Student: The target is 4a-hydroxytetrahydrobiopterin dehydratase from Debaryomyces, or possibly one domain of it: MSSKNVKKAAIIGAKQLEEQISRLNYGSQKNHWKIKTSLAADGSVENRLEVDYKFKSFAKTWSFLNLVAYHADNSKHHPSIDTTYNKVKIKLTTHDAGNRVTYNDLKFAQFVKNEFEQEFERPQNVVKMDKLLKDARGQFSFSQASQIIDDLVASNKSTDSKPTKEDSSKNK

The starting minibinder is: SRLVKRFDELLEVSKNAENMKDLEEKYMVFLAIYISLEELKKQVEKSDMSEKEKERLIKKIDKLMEKVAKIAEALASQ

The predicted pose of the binder on its target:
Amino acid sequence: MSSKNVKKAAIIGAKQLEEQISRLNYGSQKNHWKIKTSLAADGSVENRLEVDYKFKSFAKTWSFLNLVAYHADNSKHHPSIDTTYNKVKIKLTTHDAGNRVTYNDLKFAQFVKNEFEQEFERPQNVVKMDKLLKDARGQFSFSQASQIIDDLVASNKSTDSKPTKEDSSKNK
Amino acid sequence: SRLVKRFDELLEVSKNAENMKDLEEKYMVFLAIYISLEELKKQVEKSDMSEKEKERLIKKIDKLMEKVAKIAEALASQ
Repeated sequence: MSSKNVKKAAIIGAKQLEEQISRLNYGSQKNHWKIKTSLAADGSVENRLEVDYKFKSFAKTWSFLNLVAYHADNSKHHPSIDTTYNKVKIKLTTHDAGNRVTYNDLKFAQFVKNEFEQEFERPQNVVKMDKLLKDARGQFSFSQASQIIDDLVASNKSTDSKPTKEDSSKNK
Repeated sequence: SRLVKRFDELLEVSKNAENMKDLEEKYMVFLAIYISLEELKKQVEKSDMSEKEKERLIKKIDKLMEKVAKIAEALASQ
């Protein structure tokens, strides 16, 4: 038994949980994890983590959900999932810890965030590029960009100066 | 399809543009490629292609956009 496993099984205090959620959400442009708290019938405090995702299509939604399902099966830690068409809500708590958030829930949430951002959201260098393009787009419309590309495509095809070979469109 | 052909054109233009010597012109070309890829992605999403074909092409578009963004960012810092 390692200290890492003991740490993951322990209930997380409210102040520490807020700090961990801030770290989990750091750098995310959207889809922030939230803490939800309630009282059980016996007066004990329960809590869970929640996140909402929206996808471009039903197929993308289920590609994501399959990744989550595979991780849940491998880790033996299972979220509650609500889905409607292209929308997903994921809920995480540890039932045998009295329906309280543990480090196992935070680890799972980190996996979900990483998979969403790697496969289903734009990489950070593309986000930085969007900022750069905002500065340029006042001077650089789509029609101007399209014309530049069309001219370059035409130039590539006109570079075929070899009279003896007729094997590919790039050579012609 | 027309959309796949346009992607192939943008990919080839990007490969040729990596060899450009004029850094200001190169930067402008890579911005043009990026903007054109953004629009192509929107056209693919609205097209009548199957969802499987859309997913495949969008993944290719996203990969190229990432590479182009890296190159353009590096050129802008010079």

Tutor: Every structure and binding outcome here comes from prediction rather than measurement.

Student: What does Met28Lys/Leu31Gln/Ser36Asn/Glu38Asp do in the binder's second helix?

Tutor: The starting design has no reliable placement, so its contacts are unknown. Computed binding goes up, making this the best design so far. Lys28 rests on target Phe140, and Gln31 on Ala136 and Phe140. Asn36 hydrogen-bonds to the target's Ala145 backbone and touches Ile149, while Asp38 meets Leu133 and forms a salt bridge with Arg137. These polar pairings may fix the helix's position, though no single substitution can be credited.

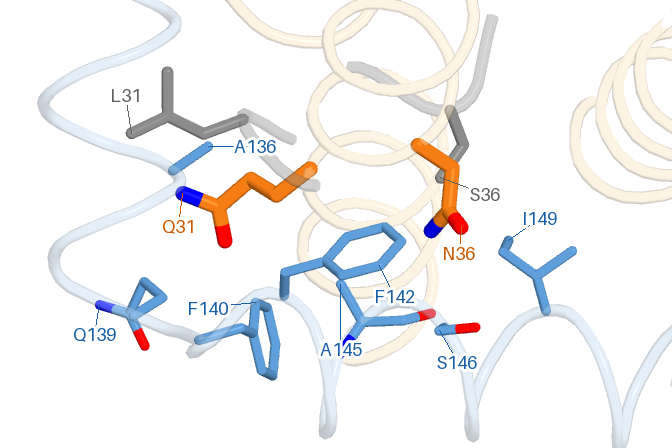
Leu31Gln and Ser36Asn near target Ala136, Phe140, Ala145 and Ile149, with old side chains gray, new ones orange and target residues blue. In every panel, a dashed line is a polar contact in that particular model; the text goes by what most predictions agree on, which may be fewer bonds.

Student: And Asn16His/Asp22Tyr?

Tutor: Binder Asn16 hydrogen-bonds to target Asn156, and Asp22, in a loop, grazes target Glu166. Computed binding holds level, so neither is kept. The pose shifts, with His16 leaning on Asn156 and Tyr22 brushing target Lys165. That hydrogen bond seems dispensable.

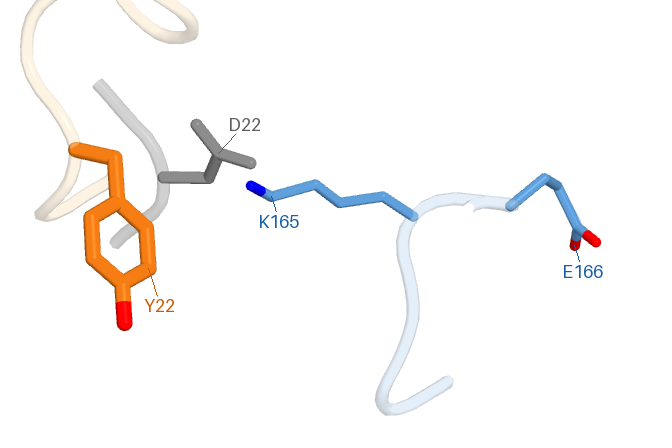
Asp22Tyr near target Lys165 and Glu166.

Student: What about Leu3Tyr/Ala72Ile, in the first and third helices?

Tutor: Neither old residue has a steady target contact. The pair is predicted to strengthen binding greatly, and both carry forward. Tyr3 stays off the target, Ile72 only skims target Leu132, and binder Arg6 leaves target Ile149. These contacts don't explain the gain; better packing within the binder is one guess.

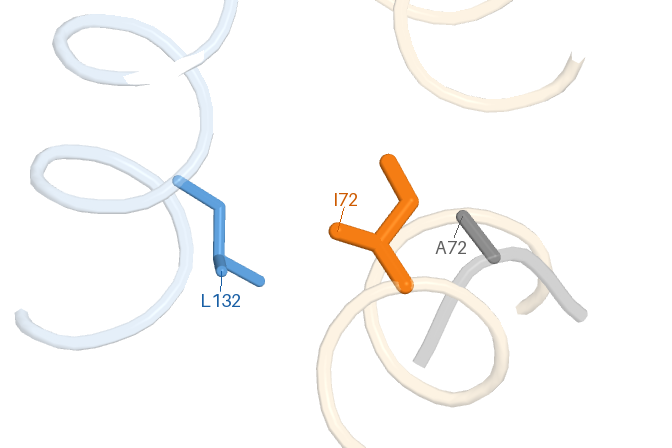
Ala72Ile beside target Leu132.

Student: How does Gln31Ser/Tyr34Ile/Asp38Tyr/Ala69Ile fare?

Tutor: Binder Gln31 and Asp38 hold their contacts from the first step. Tyr34 lies against target Met129, Leu132 and Leu133, hydrogen-bonding to the Met129 backbone, and Ala69 grazes Met129 and Leu132. Computed binding goes down, so the set is dropped. Ser31 trades target Phe140 for a hydrogen bond to Gln139, Ile34 loses Leu132 and the backbone bond, and Tyr38 cannot form the salt bridge. Those losses may outweigh Ile69's closer packing on target Lys128, Met129 and Leu132.

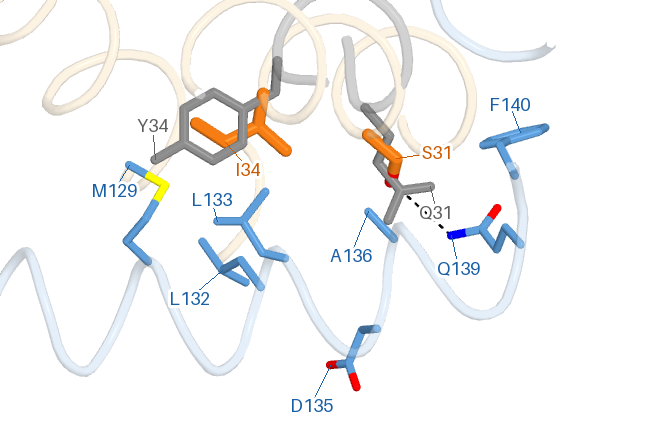
Tyr34Ile and Gln31Ser near target Met129, Leu133, Ala136 and Gln139.

Student: What happens with Ala32Leu/Tyr34Arg/Asn36Asp/Glu66Met?

Tutor: Binder Ala32 nestles against target Ala145, Ile148 and Ile149. Tyr34 covers the Met129 patch, Asn36 bonds to the Ala145 backbone, and Glu66 brushes target Asn125 and Met129. This variant is far less likely to bind, by the model, and is discarded with no dependable pose. Leucine may crowd a tight spot, arginine brings charge to a hydrophobic patch, and aspartate cannot donate a hydrogen bond as asparagine does. Any of these could be responsible.

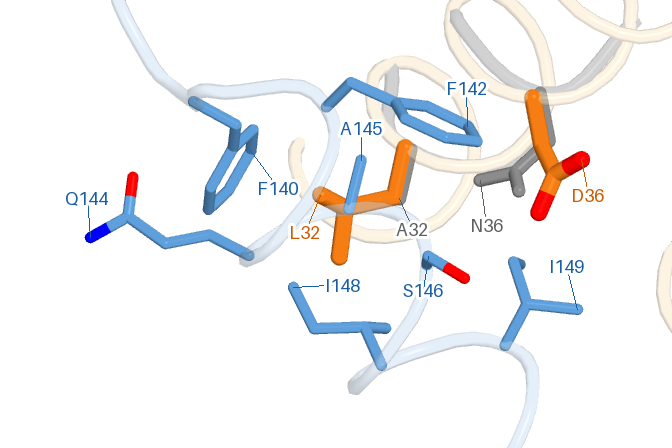
Ala32Leu and Asn36Asp overlaid on the earlier pose, near target Ala145, Ile148 and Ile149.

Student: And Tyr34Leu alone?

Tutor: Tyr34 has its backbone hydrogen bond and its packing on target Met129, Leu132 and Leu133. The substitution is predicted to strengthen binding, giving a new best design so far. Leu34 keeps that packing without the bond. Binder Met65 now reaches target Met129, Glu73 reaches Leu132, and Arg6 regains Ile149. Leucine probably fits the patch while letting the neighboring helices settle closer.

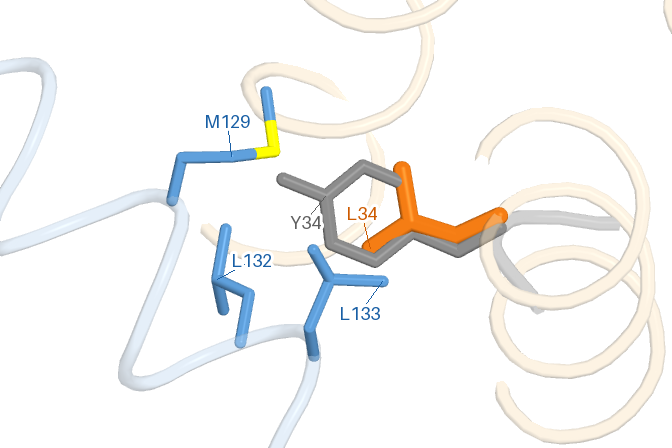
Tyr34Leu against target Met129, Leu132 and Leu133.

Student: What does Val29Phe/Gln31Ile/Leu34Glu/Glu66Asp do?

Tutor: Binder Val29 touches target Leu152, Gln31 touches Ala136 and Phe140, Leu34 covers its hydrophobic patch, and Glu66 grazes Asn125 and Met129. Computed binding goes down sharply, and nothing is kept. In a shifted pose, Phe29 adds target Ile148, Ile31 keeps the same partners and Asp66 has no steady contact. Glu34 pairs with target Arg137 but abandons Met129 and Leu132, plausibly a poor exchange, although its effect isn't isolated.

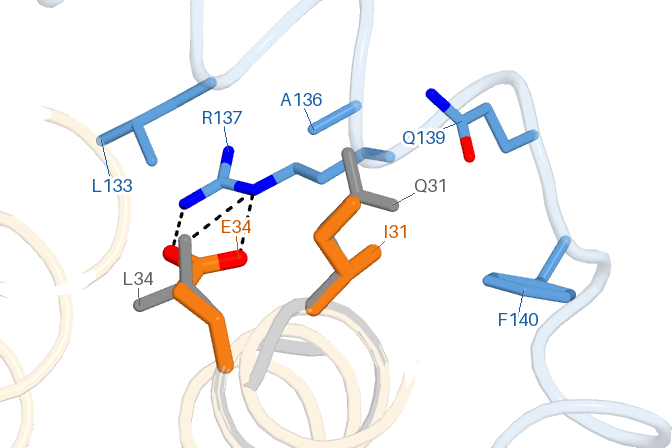
Gln31Ile and Leu34Glu near target Leu133, Arg137 and Phe140, with the old binder overlaid on the new pose.

Student: What about Lys59Arg, in the third helix?

Tutor: Lys59 makes no lasting target contact. Computed binding is about the same, so lysine stays. Arg59 also misses the target and preserves the charge, which likely explains the indifference.

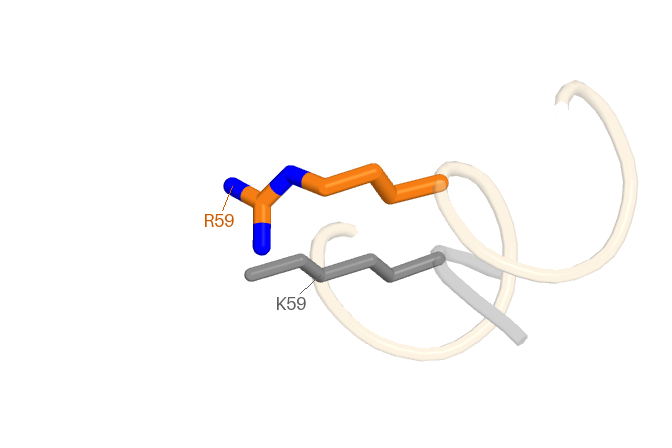
Lys59Arg, with no target residue close enough to show.

Student: And Lys5Arg, in the first?

Tutor: Lys5 also lacks a steady partner on the target. Predicted binding hardly moves, and the substitution is left behind. Arg5 finds no partner either, and binder Arg6 slips off target Ile149, apparently at little cost.

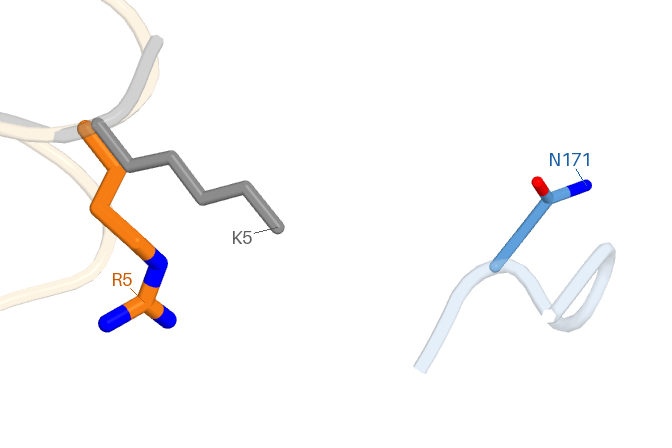
Lys5Arg with target Asn171.

Student: How does Ile35His fare?

Tutor: Binder Ile35 sits among target Ala136, Arg137, Phe140, Phe142 and Ala145. Histidine is predicted to weaken binding, so isoleucine stays. His35 picks up target Ser141 but loses Ala136 and Phe140. A flat, polar ring probably fills this largely hydrophobic pocket less well.

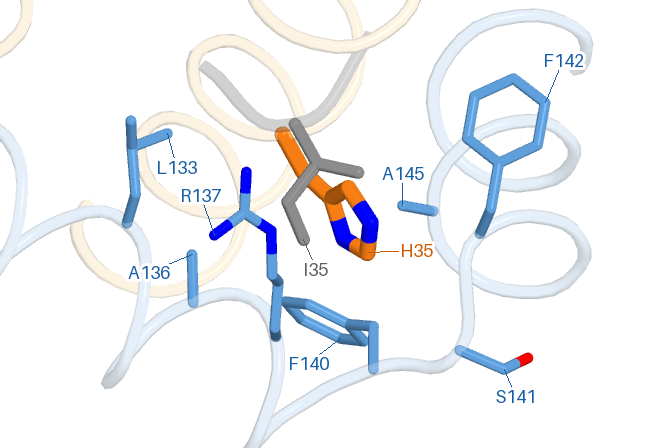
Ile35His among target Ala136, Arg137, Phe140, Ser141, Phe142 and Ala145.

Student: What happens with Val13Gln?

Tutor: Binder Val13 lies against target Ile149 and Leu152. Computed binding is essentially unchanged, and valine remains. Gln13 touches target Leu152 and Val153, while binder Arg6 and Asn36 lose their packing on Ile149. This site seems open enough for a polar side chain.

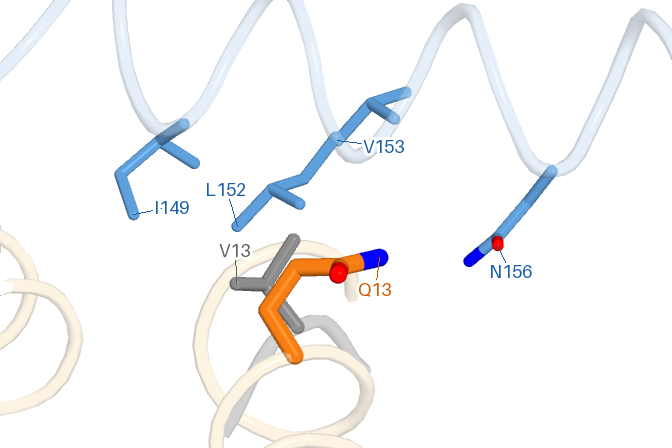
Val13Gln near target Ile149, Leu152 and Val153.

Student: And Asp38Asn/Glu73Lys?

Tutor: Binder Asp38 touches target Leu133 and pairs with Arg137, while Glu73 rests on Leu132. The variant is much less likely to bind, by the model, and is set aside without a reliable placement. Asn38 removes the salt bridge's negative charge, and Lys73 may be repelled by target Lys128. Either or both could matter.

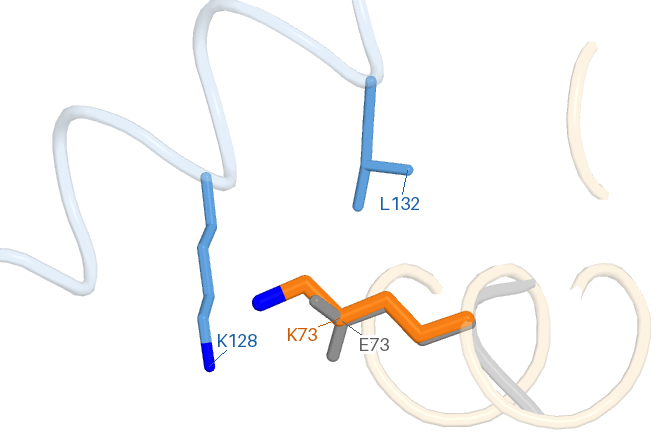
Glu73Lys overlaid on the earlier pose, near target Lys128 and Leu132.

Student: What does Glu9Leu do?

Tutor: Binder Glu9 leans on target Val153. Predicted binding stays level, so glutamate is retained. Leu9 touches the same valine, but binder Arg6 loses target Ile149 and its salt bridge with Asp150, and Val13 loses Leu152. Any hydrophobic benefit may be offset by those losses.

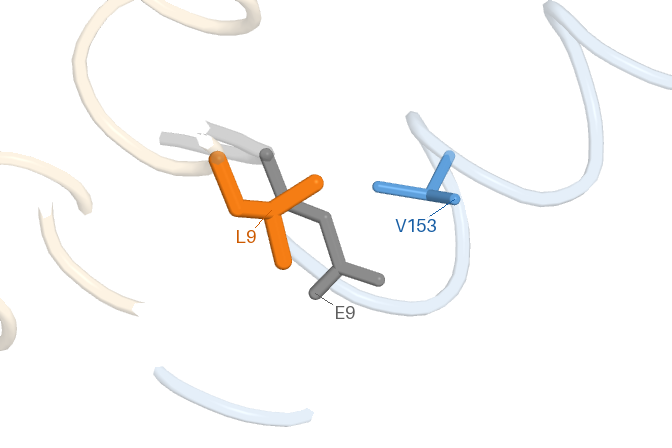
Glu9Leu beside target Val153.

Student: What about Lys28Pro/Ala32Met?

Tutor: Binder Lys28 lies on target Phe140, and Ala32 against Ala145 and Ile148. Computed binding goes down steeply, no credible pose emerges, and the pair is dropped. Proline may disrupt the helix, and methionine, like leucine earlier, may be too large for position 32.

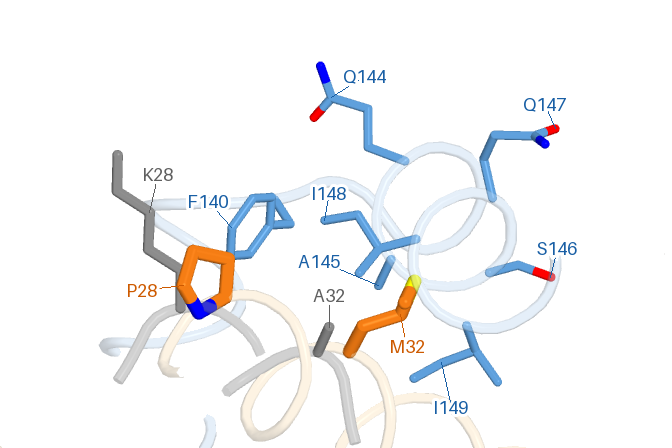
Ala32Met and Lys28Pro overlaid on the earlier pose, near target Phe140, Ala145 and Ile148.

Student: How does Glu12Val/Val13Ala/Asn36Asp/Glu39Lys fare?

Tutor: Binder Glu12 grazes target Asn156, Val13 touches Ile149 and Leu152, Asn36 bonds to the Ala145 backbone, and Glu39 rests on Phe142. The set is predicted to weaken binding greatly and is not kept. With no trustworthy pose, the cause is uncertain, but Asp36 again lacks a side-chain hydrogen-bond donor, and Lys39 puts positive charge near target Arg137.

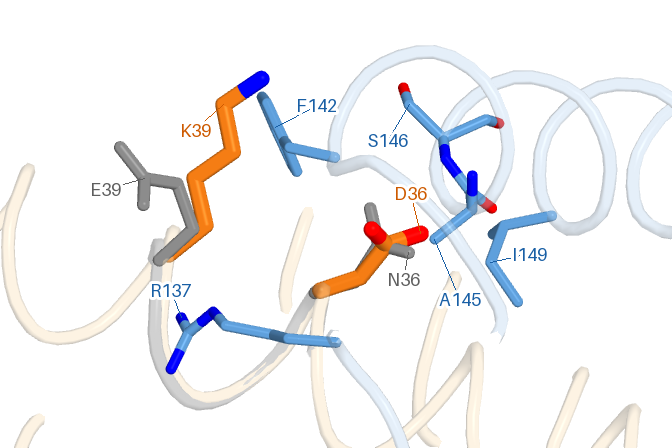
Asn36Asp and Glu39Lys overlaid on the earlier pose, near target Arg137, Phe142 and Ala145.

Student: And Val4Ile/Lys41Arg?

Tutor: Neither binder residue touches the target consistently. Computed binding is much the same, so both originals stay. The similar replacements also miss the target, and binder Glu12 comes near the like-charged target Asp160 with no evident penalty.

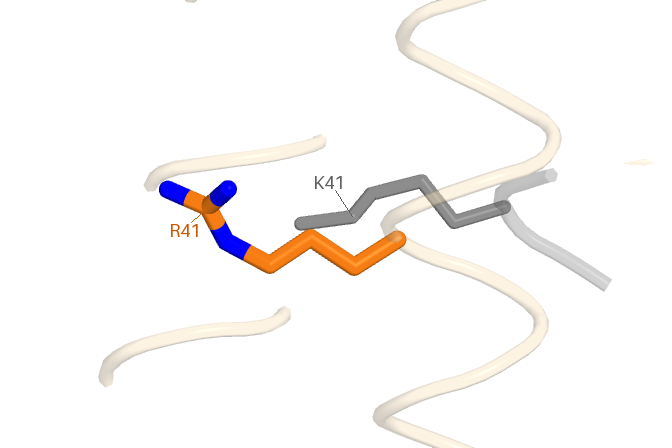
Lys41Arg, with no target residue near enough to draw.

Student: What happens with Val13Arg/Lys28Phe/Glu39Ser/Gln43Phe?

Tutor: Binder Val13 touches target Ile149 and Leu152, Lys28 touches Phe140, and Glu39 rests on Phe142, which Gln43 just brushes. This variant is far less likely to bind, by the model, and is dropped with no convincing pose. Arginine may ask too much of a site that accepts glutamine, or the changes around the target's phenylalanines may spoil the fit.

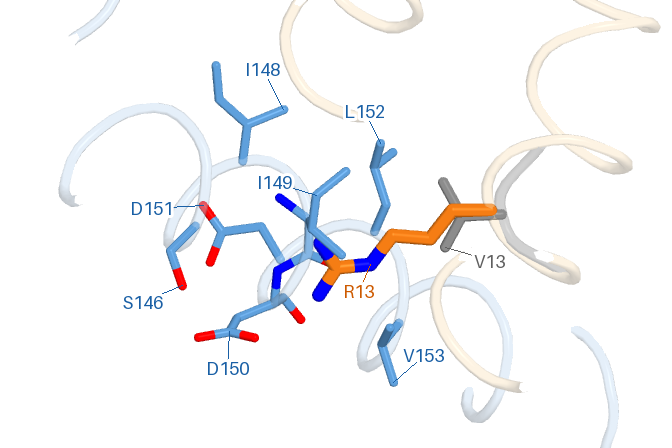
Val13Arg overlaid on the earlier pose, near target Ile149, Leu152 and Val153.

Student: Which design is best overall?

Tutor: The one carrying Leu3Tyr/Met28Lys/Leu31Gln/Tyr34Leu/Ser36Asn/Glu38Asp/Ala72Ile. It has a confidently modelled interface and is predicted to bind far better than the start: SRYVKRFDELLEVSKNAENMKDLEEKYKVFQAILINLDELKKQVEKSDMSEKEKERLIKKIDKLMEKVAKIIEALASQ

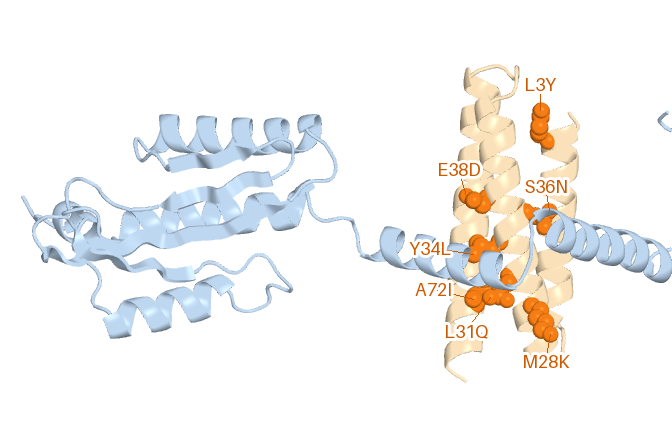
The final complex, target pale blue and binder pale orange, with side chains that differ from the start as orange spheres.

Student: So what does this target want from a binder?

Tutor: The predictions favor a binder whose second helix covers the target's hydrophobic surface from Met129 to Leu152, flanked by the other helices. Single substitutions give the clearest evidence: leucine over tyrosine at binder position 34, against target Met129, Leu132 and Leu133, and isoleucine over histidine at 35, in the pocket by Phe140 and Phe142.

Grouped substitutions suggest, less firmly, a small residue at 32, a hydrogen-bond donor such as asparagine at 36 for the target's Ala145 backbone, and aspartate at 38 for target Arg137. Binder Lys28 and Gln31 cover target Phe140, and the Tyr3 and Ile72 pair is worth keeping despite little direct contact. Binder positions 9, 13 and 16 show some tolerance, and conservative swaps away from the interface make little difference.

The predictions argue against bulk at 32, charge at 34, a polar ring at 35, aspartate at 36, proline in the second helix, and making the binder more positive opposite target Lys128 and Arg137.